# Substitution by substitution: a nanobody against ribosomal protein bS16

The binder covers a mostly stranded face of its target, along with the loops beside it. This surface mixes greasy patches, exposed backbone and charges of both signs, so a good partner has to answer all three. The target is small ribosomal subunit protein bS16 from Bacteria, a component of the bacterial ribosome. The binder is a nanobody, a single antibody domain that makes contact mainly through three loops, CDR1, CDR2 and CDR3. Both chains are numbered sequentially from their first residue, not by an antibody scheme.

Target, bS16: MTVIRLTRIGRKKKPFYRVVVTDSRKRRDGGWIESIGYYNPLSEPKDIKIDKERLNYWKGVGAKMSERVEKLSQKA

Starting nanobody: QVQLVESGGGLVQPGGSLRLSCAASGSIFSLNDHGWYRQAPGKQRELVAHILFNGITNYADSVKGRFTISRDNAKNTVYLQMNSLKPEDTAVYYCNEARGLRSLYPGGPPRSYSSWGQGTQVTVSS

Predicted complex (target, then binder):
Amino acid sequence: MTVIRLTRIGRKKKPFYRVVVTDSRKRRDGGWIESIGYYNPLSEPKDIKIDKERLNYWKGVGAKMSERVEKLSQKA
Amino acid sequence: QVQLVESGGGLVQPGGSLRLSCAASGSIFSLNDHGWYRQAPGKQRELVAHILFNGITNYADSVKGRFTISRDNAKNTVYLQMNSLKPEDTAVYYCNEARGLRSLYPGGPPRSYSSWGQGTQVTVSS
């Protein structure tokens, strides 16, 4: 199953996330199919970017968004 | 799919400089991480430098202060400026686009979650 989820790249107390399309069977810190955005929760204002065309493509072919990505996509 | 094309290698005298380029296509360049790796005859491939999509860089100790990784998102190109070259820098240099978090893999990310260029030869000799 193809999923759209967050993967963390920041240090402990300094989270930074990328929004990725991946296979749900892979480890969450493993590889991804495509990187389509990012989320920096520590910036002011919070810095959220999701490429809408790539997001819509993957949704259209059946990819599932995680709850966190779904909420972020509404704000981006 | 993702294609990476290295250029800029060649023969140079010790103390000289070279600038490697890696043109990328088939991905959203600005959202991916990139790196330079090298492999000398009889040695394992090793990390030289990498740059995260948010601009954070990291270098092997052997090249710190001499090499600079950079990129130009408008040209979908990543660079390696190599100054003060030494015979020990002689190797085939490979560009990598990583699809995983561990840009610090000793030999680089596996092909299943990365894309690699064909390599460009750098030779430093007197």

The structures and the verdicts here are all computed; nobody measured an affinity, and whether any of these designs really binds is unknown.

In the starting model, CDR1 placed Ile28 against target Asp51 and Leu31 over target Ser35, Ile36, Gly37 and Tyr38, with a backbone hydrogen bond from Leu31 to Ser35. Binder Asp33 formed a salt bridge with target Arg18. In CDR2, Phe53 sat among target Ile9, Phe16, Arg18 and Tyr38. In CDR3, Arg99 paired backbone to backbone with target Trp32 and lay against it, while Tyr113 rested on target Gly31. Each mutant below was compared with the incumbent, the best design up to that point.

## D33W

This CDR1 substitution replaced a small acid with a large aromatic. The mutant was predicted to bind worse, so the starting design stayed the incumbent. Asp33 had held a salt bridge with target Arg18; with Trp33, the model offered no placement that could be trusted. The likely reason is that tryptophan has no negative charge to pair with the arginine.

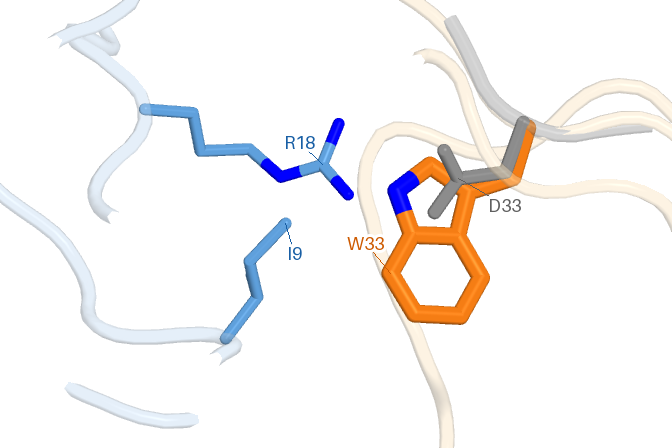
D33W in close-up, with the old side chain gray, the new one orange, and target residues Ile9 and Arg18 blue. Throughout, dashed lines are the polar contacts of just the one model drawn; the description keeps to bonds found in a majority of the models.

## F53P

Predicted binding was reduced by this change in CDR2, and the incumbent was retained. Phe53 had filled a pocket lined by target Ile9, Phe16, Arg18 and Tyr38. Pro53 came without a reliable pose, so its own contacts can't be read. Proline is nonpolar too, but it is smaller and more rigid, and probably covers that greasy patch less well.

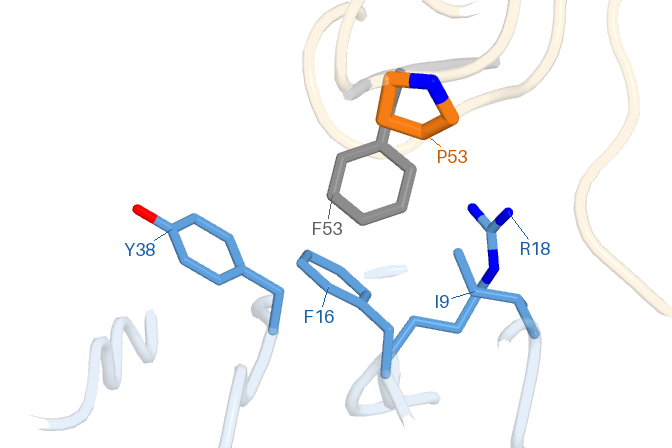
F53P in close-up, with target residues Ile9, Phe16, Arg18 and Tyr38.

## G100W

Computed binding went down when CDR3 residue Gly100 became tryptophan, and the substitution was dropped. The glycine had only brushed target Gly30, Gly31 and Trp32. The mutant's pose was too uncertain to show where the new ring would go. A plausible reading is that the loop passes too close to the target here for such a bulky side chain.

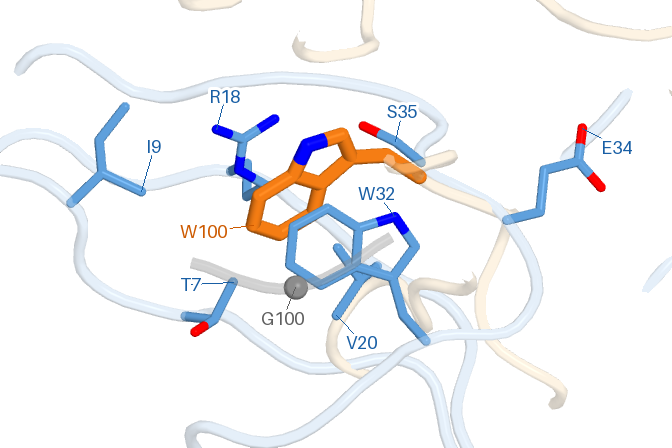
G100W in close-up, with target residues including Arg18, Trp32, Glu34 and Ser35.

## L104K

Here a greasy CDR3 residue gave way to a charged one, and the mutant was predicted to bind better. It became the incumbent. Neither Leu104 nor Lys104 had a lasting contact with the target, so the contacts do not explain the gain.

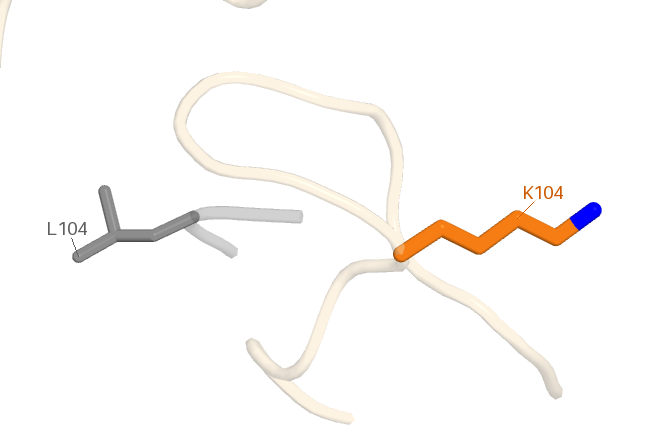
L104K in close-up, where no target residue lies close enough to be drawn.

## Y113D

The computed result was much worse for this CDR3 mutant, and the L104K design remained the incumbent. Tyr113 had been lying against target Lys26, Gly31 and Trp32. With Asp113 the model lost confidence in the pose altogether. An acid near a lysine might sound attractive, but aspartate lacks the broad aromatic surface that tyrosine had set against the target, which probably mattered more.

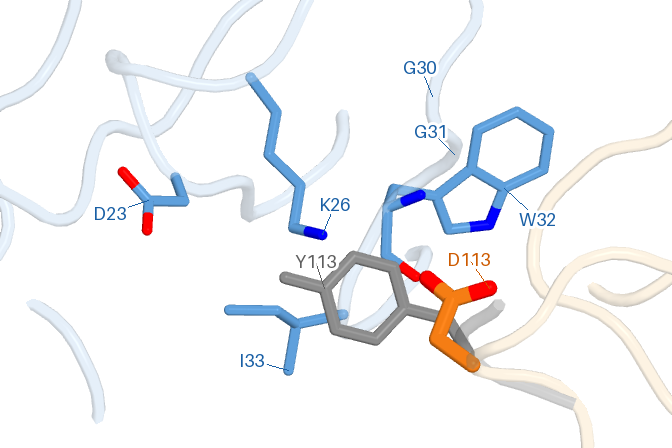
Y113D in close-up, with target residues including Lys26, Gly31 and Trp32.

## L101D

Predicted binding was improved by this substitution in CDR3, which was carried forward. Leu101 had no steady partner on the target, and Asp101 did little more than graze target Gly30. Elsewhere, binder Leu52 gained packing on target Ile9, and binder Asn54 on target Phe16. Those gains accompany the better prediction, but the new side chain's own contacts don't explain it.

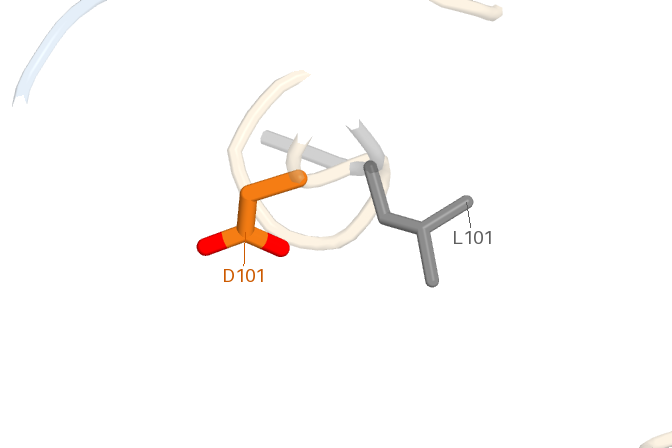
L101D in close-up, with no target residue near enough to be drawn.

## F53I

Position 53 came up again, this time trading an aromatic ring for a branched aliphatic chain. The mutant was predicted to bind better and became the incumbent. Ile53 kept its packing on target Ile9, Phe16 and Arg18 but gave up Tyr38. The whole pose shifted: Leu31 left target Ser35 and Ile36, losing its backbone hydrogen bond to Ser35, and settled on Lys49 and Asp51, while binder Ser30 picked up a hydrogen bond to Lys49. Perhaps the more compact isoleucine fills the greasy pocket while letting the nanobody sit differently.

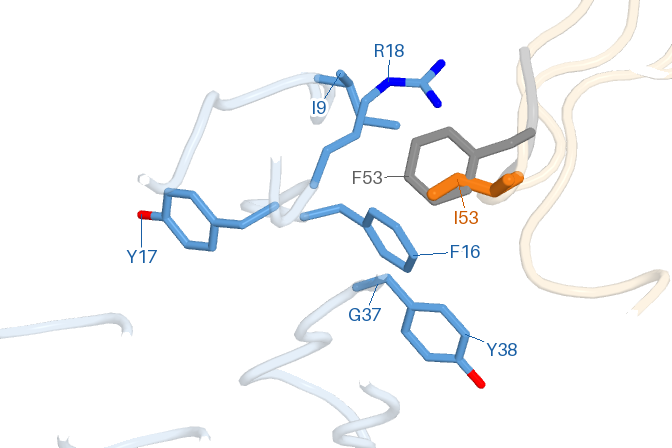
F53I in close-up, with target residues including Ile9, Phe16, Arg18 and Tyr38.

## I53T

Threonine resembles isoleucine in shape but carries a polar hydroxyl. The mutant was predicted to bind far worse, and Ile53 was kept. Thr53 still touched target Phe16 but lost Ile9 and Arg18, and binder Arg102 ended up near target Arg18, where like charges repel. The simplest inference is that this pocket favors a fully nonpolar side chain.

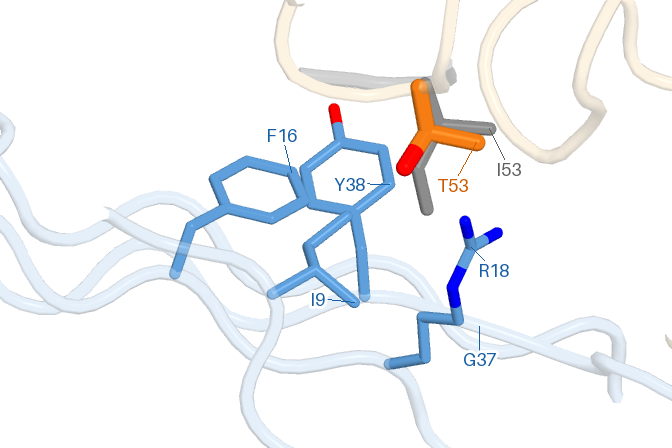
I53T in close-up, with target residues including Ile9, Phe16 and Arg18.

## D33I

A second neutral replacement for Asp33 brought a large drop in predicted binding, leaving the incumbent unchanged. The salt bridge with target Arg18 was again what stood to be lost, and again no dependable pose came back. Isoleucine is much smaller than tryptophan, so size alone is a poor explanation for both results; the missing negative charge fits each.

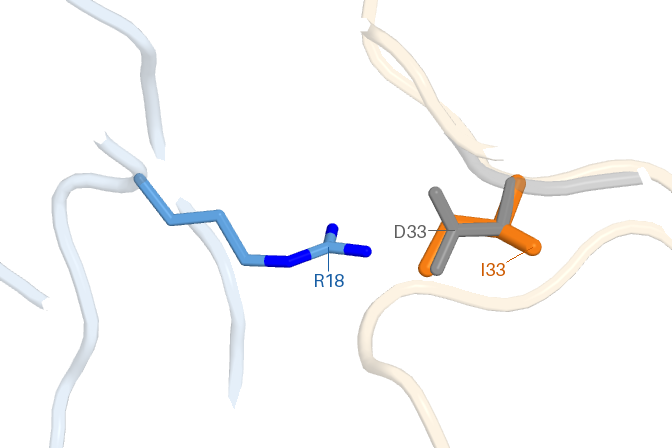
D33I in close-up, with target residue Arg18.

## G100W, on the newer incumbent

The same substitution was modelled again, now with L104K, L101D and F53I in place. Computed binding went down once more, and Gly100 stayed. This time the pose could be read: Trp100 skimmed target Trp32 and no longer reached Ile33, while neighboring Arg99 lost its backbone hydrogen bond to Trp32. The large side chain seems to have cost the loop a good contact without supplying a new one.

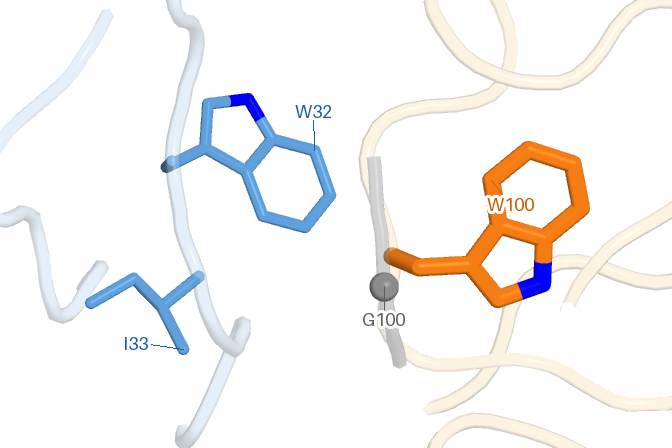
G100W on the newer incumbent in close-up, with target residues Trp32 and Ile33.

## I53W

With tryptophan at position 53, the mutant was predicted to bind far worse, so the isoleucine was retained. Ile53 had been nestled against target Ile9, Phe16 and Arg18; no trustworthy arrangement emerged for Trp53. Since tryptophan is largely nonpolar, its size is the likelier problem.

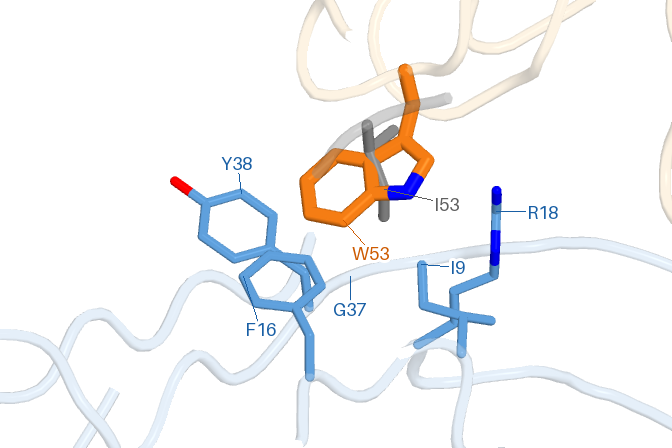
I53W in close-up, with target residues including Ile9, Phe16 and Arg18.

## G100F

Phenylalanine is a smaller aromatic than tryptophan, yet predicted binding was still reduced, and the incumbent held. Phe100 only skirted target Trp32, much as the glycine had, and contact with Ile33 disappeared. Binder Arg99 also stopped packing on target Glu34. An added ring again appears to have disturbed its neighbor for little return.

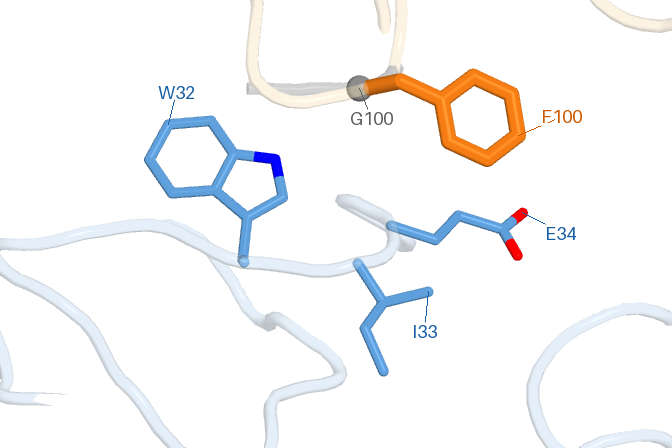
G100F in close-up, with target residues Trp32, Ile33 and Glu34.

## D101A

This substitution cut the Asp101 side chain back to a methyl group. The mutant was predicted to bind worse, and Asp101 was kept. In the incumbent's pose, the Asp101 side chain made a hydrogen bond to the backbone of target Trp32 and packed on that residue. Ala101 merely grazed Asp29 and Trp32. The pose moved as well: Leu31 recovered its backbone hydrogen bond to Ser35 and its packing on Ile36 but left Asp51, and Arg99 lost its salt bridge with Glu34. Alanine cannot make the side-chain hydrogen bond, which probably accounts for part of the decline.

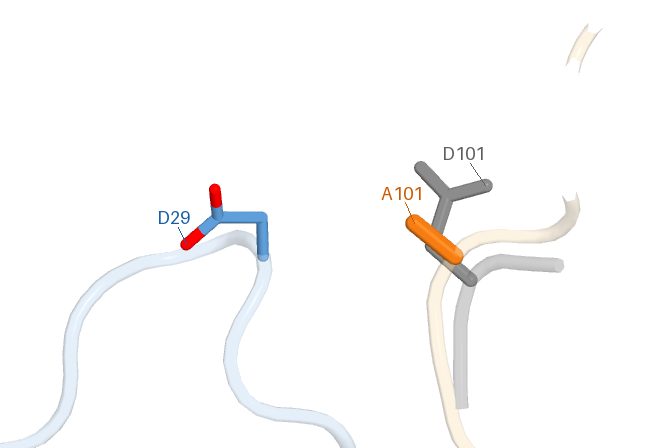
D101A in close-up, with target residue Asp29.

## G100P

Proline at position 100 brought a steep fall in computed binding, and the substitution was rejected. The light contacts of Gly100 with target Trp32 and Ile33 gave way to a pose too doubtful to interpret. Proline is less bulky than the aromatics but far stiffer than glycine, so this stretch of CDR3 may need glycine's freedom as well as its small size.

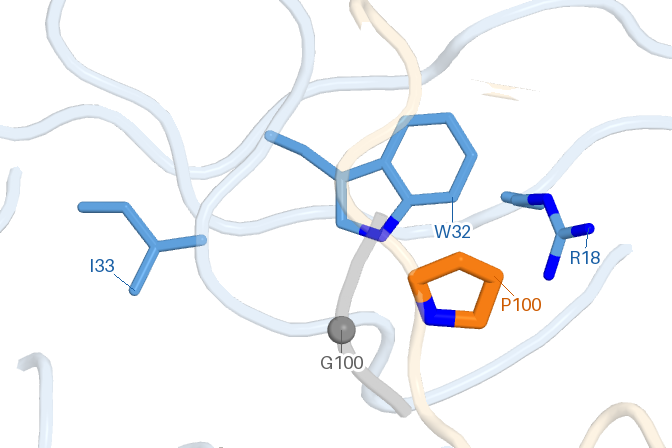
G100P in close-up, with target residues Arg18, Trp32 and Ile33.

## R99N

Predicted binding was reduced here too, so Arg99 stayed. By this stage its side chain formed salt bridges with target Glu34 and Asp51, despite having the like-charged Arg54 nearby, and its backbone bonded to Trp32 and Ser35. Asn99 kept the backbone hydrogen bond to Trp32, and its side chain bonded to the backbone of Ser35. Being neutral, though, it could not replace the salt bridges, the likeliest cost.

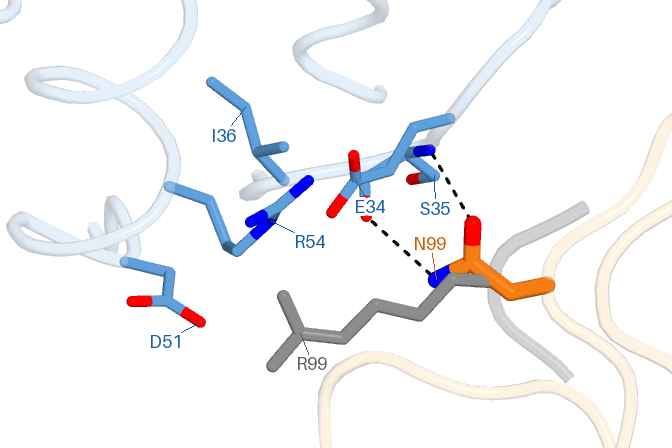
R99N in close-up, with target residues including Glu34, Ser35, Asp51 and Arg54.

## S30I

In CDR1, a small polar residue became a greasy one. The mutant was predicted to bind better and took over as the incumbent. Ser30 had made a hydrogen bond to target Lys49; Ile30 packed against that lysine instead. Arg99 lost its packing on Glu34 but not its salt bridge there. Apparently, nonpolar contact with the long carbon chain of Lys49 was worth more than the single hydrogen bond.

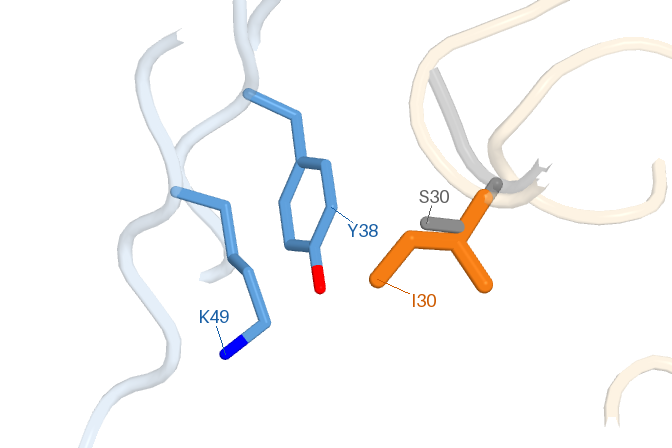
S30I in close-up, with target residues Tyr38 and Lys49.

## R99E

Reversing the charge at position 99 left the mutant predicted to bind far worse, and the incumbent stood. Arg99 had been paired with target Glu34 and Asp51, and no credible pose was found for Glu99. An acid facing two acids should be repelled, which fits the size of the drop.

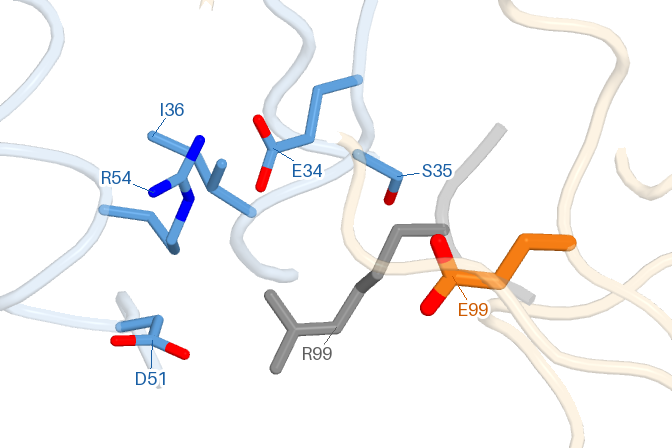
R99E in close-up, with target residues including Glu34, Asp51 and Arg54.

## R99Q

Glutamine is long and polar but uncharged. Computed binding again went down by a wide margin, and Arg99 was retained. Gln99 kept the backbone hydrogen bond to target Trp32, packed on Trp32 and Ser35, and bonded through its side chain to the backbone of Ser35. Both salt bridges were gone, however. The pose also shifted, with Leu31 leaving Asp51, Ile53 leaving Arg18, and Asp101 losing its hydrogen bond to the Trp32 backbone. As with asparagine, lost charge pairing is the best-supported reason.

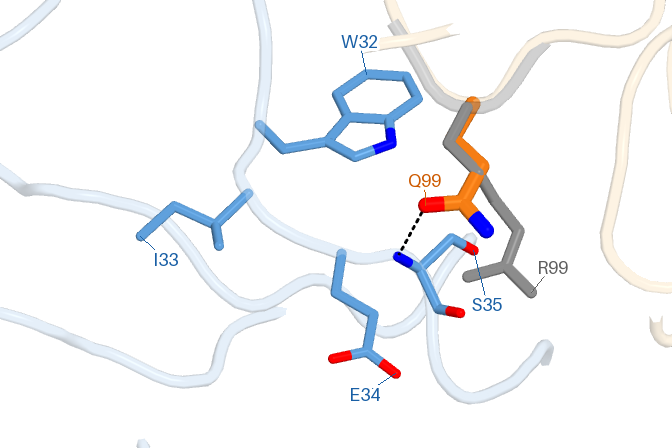
R99Q in close-up, with target residues Trp32, Ile33, Glu34 and Ser35.

## The overall best design

The S30I mutant finished as the best, carrying L104K, L101D, F53I and S30I together. It was predicted to bind far better than the starting design, with a confidently modelled interface.

Final nanobody: QVQLVESGGGLVQPGGSLRLSCAASGSIFILNDHGWYRQAPGKQRELVAHILINGITNYADSVKGRFTISRDNAKNTVYLQMNSLKPEDTAVYYCNEARGDRSKYPGGPPRSYSSWGQGTQVTVSS

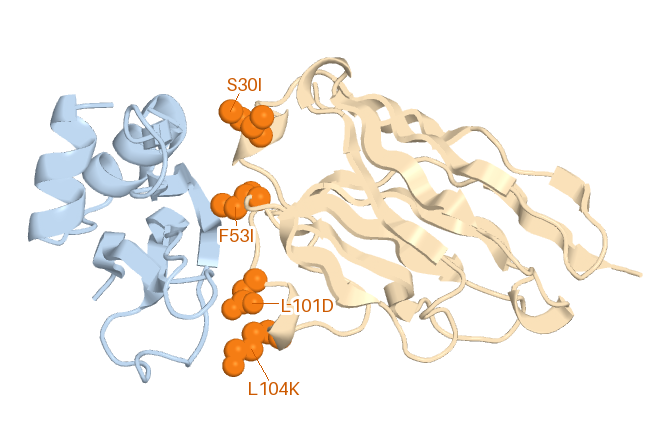
The whole final complex, with the target pale blue, the binder pale orange, and the side chains that differ from the start shown as orange spheres.

## What this target wants from a binder

The predictions favor a binder that matches charge with charge and grease with grease. Position 33 should be acidic to pair with target Arg18; neither neutral replacement was favored. Position 99 should be arginine, facing target Glu34 and Asp51. Neutral polar residues kept some hydrogen bonds there but still fell short, and an acid fared badly.

Position 53 calls for a compact, nonpolar side chain against target Ile9, Phe16 and Arg18. Isoleucine was favored over phenylalanine, while proline, threonine and tryptophan all lost ground. Position 30 does well with a greasy residue lying along target Lys49, though only isoleucine was compared with the original serine.

In CDR3, position 100 is best left as glycine, since tryptophan, phenylalanine and proline all lowered predicted binding. Aspartate at 101 was favored over both leucine and alanine, plausibly for its bond to the backbone of target Trp32. Tyrosine at 113 looks worth keeping for its broad contact, although only aspartate was tried in its place. Lysine at 104 was also favored, for reasons the contacts leave open.

What to avoid, then, is losing or reversing the charges at 33 and 99, putting polar or oversized groups at 53, and adding any side chain at 100.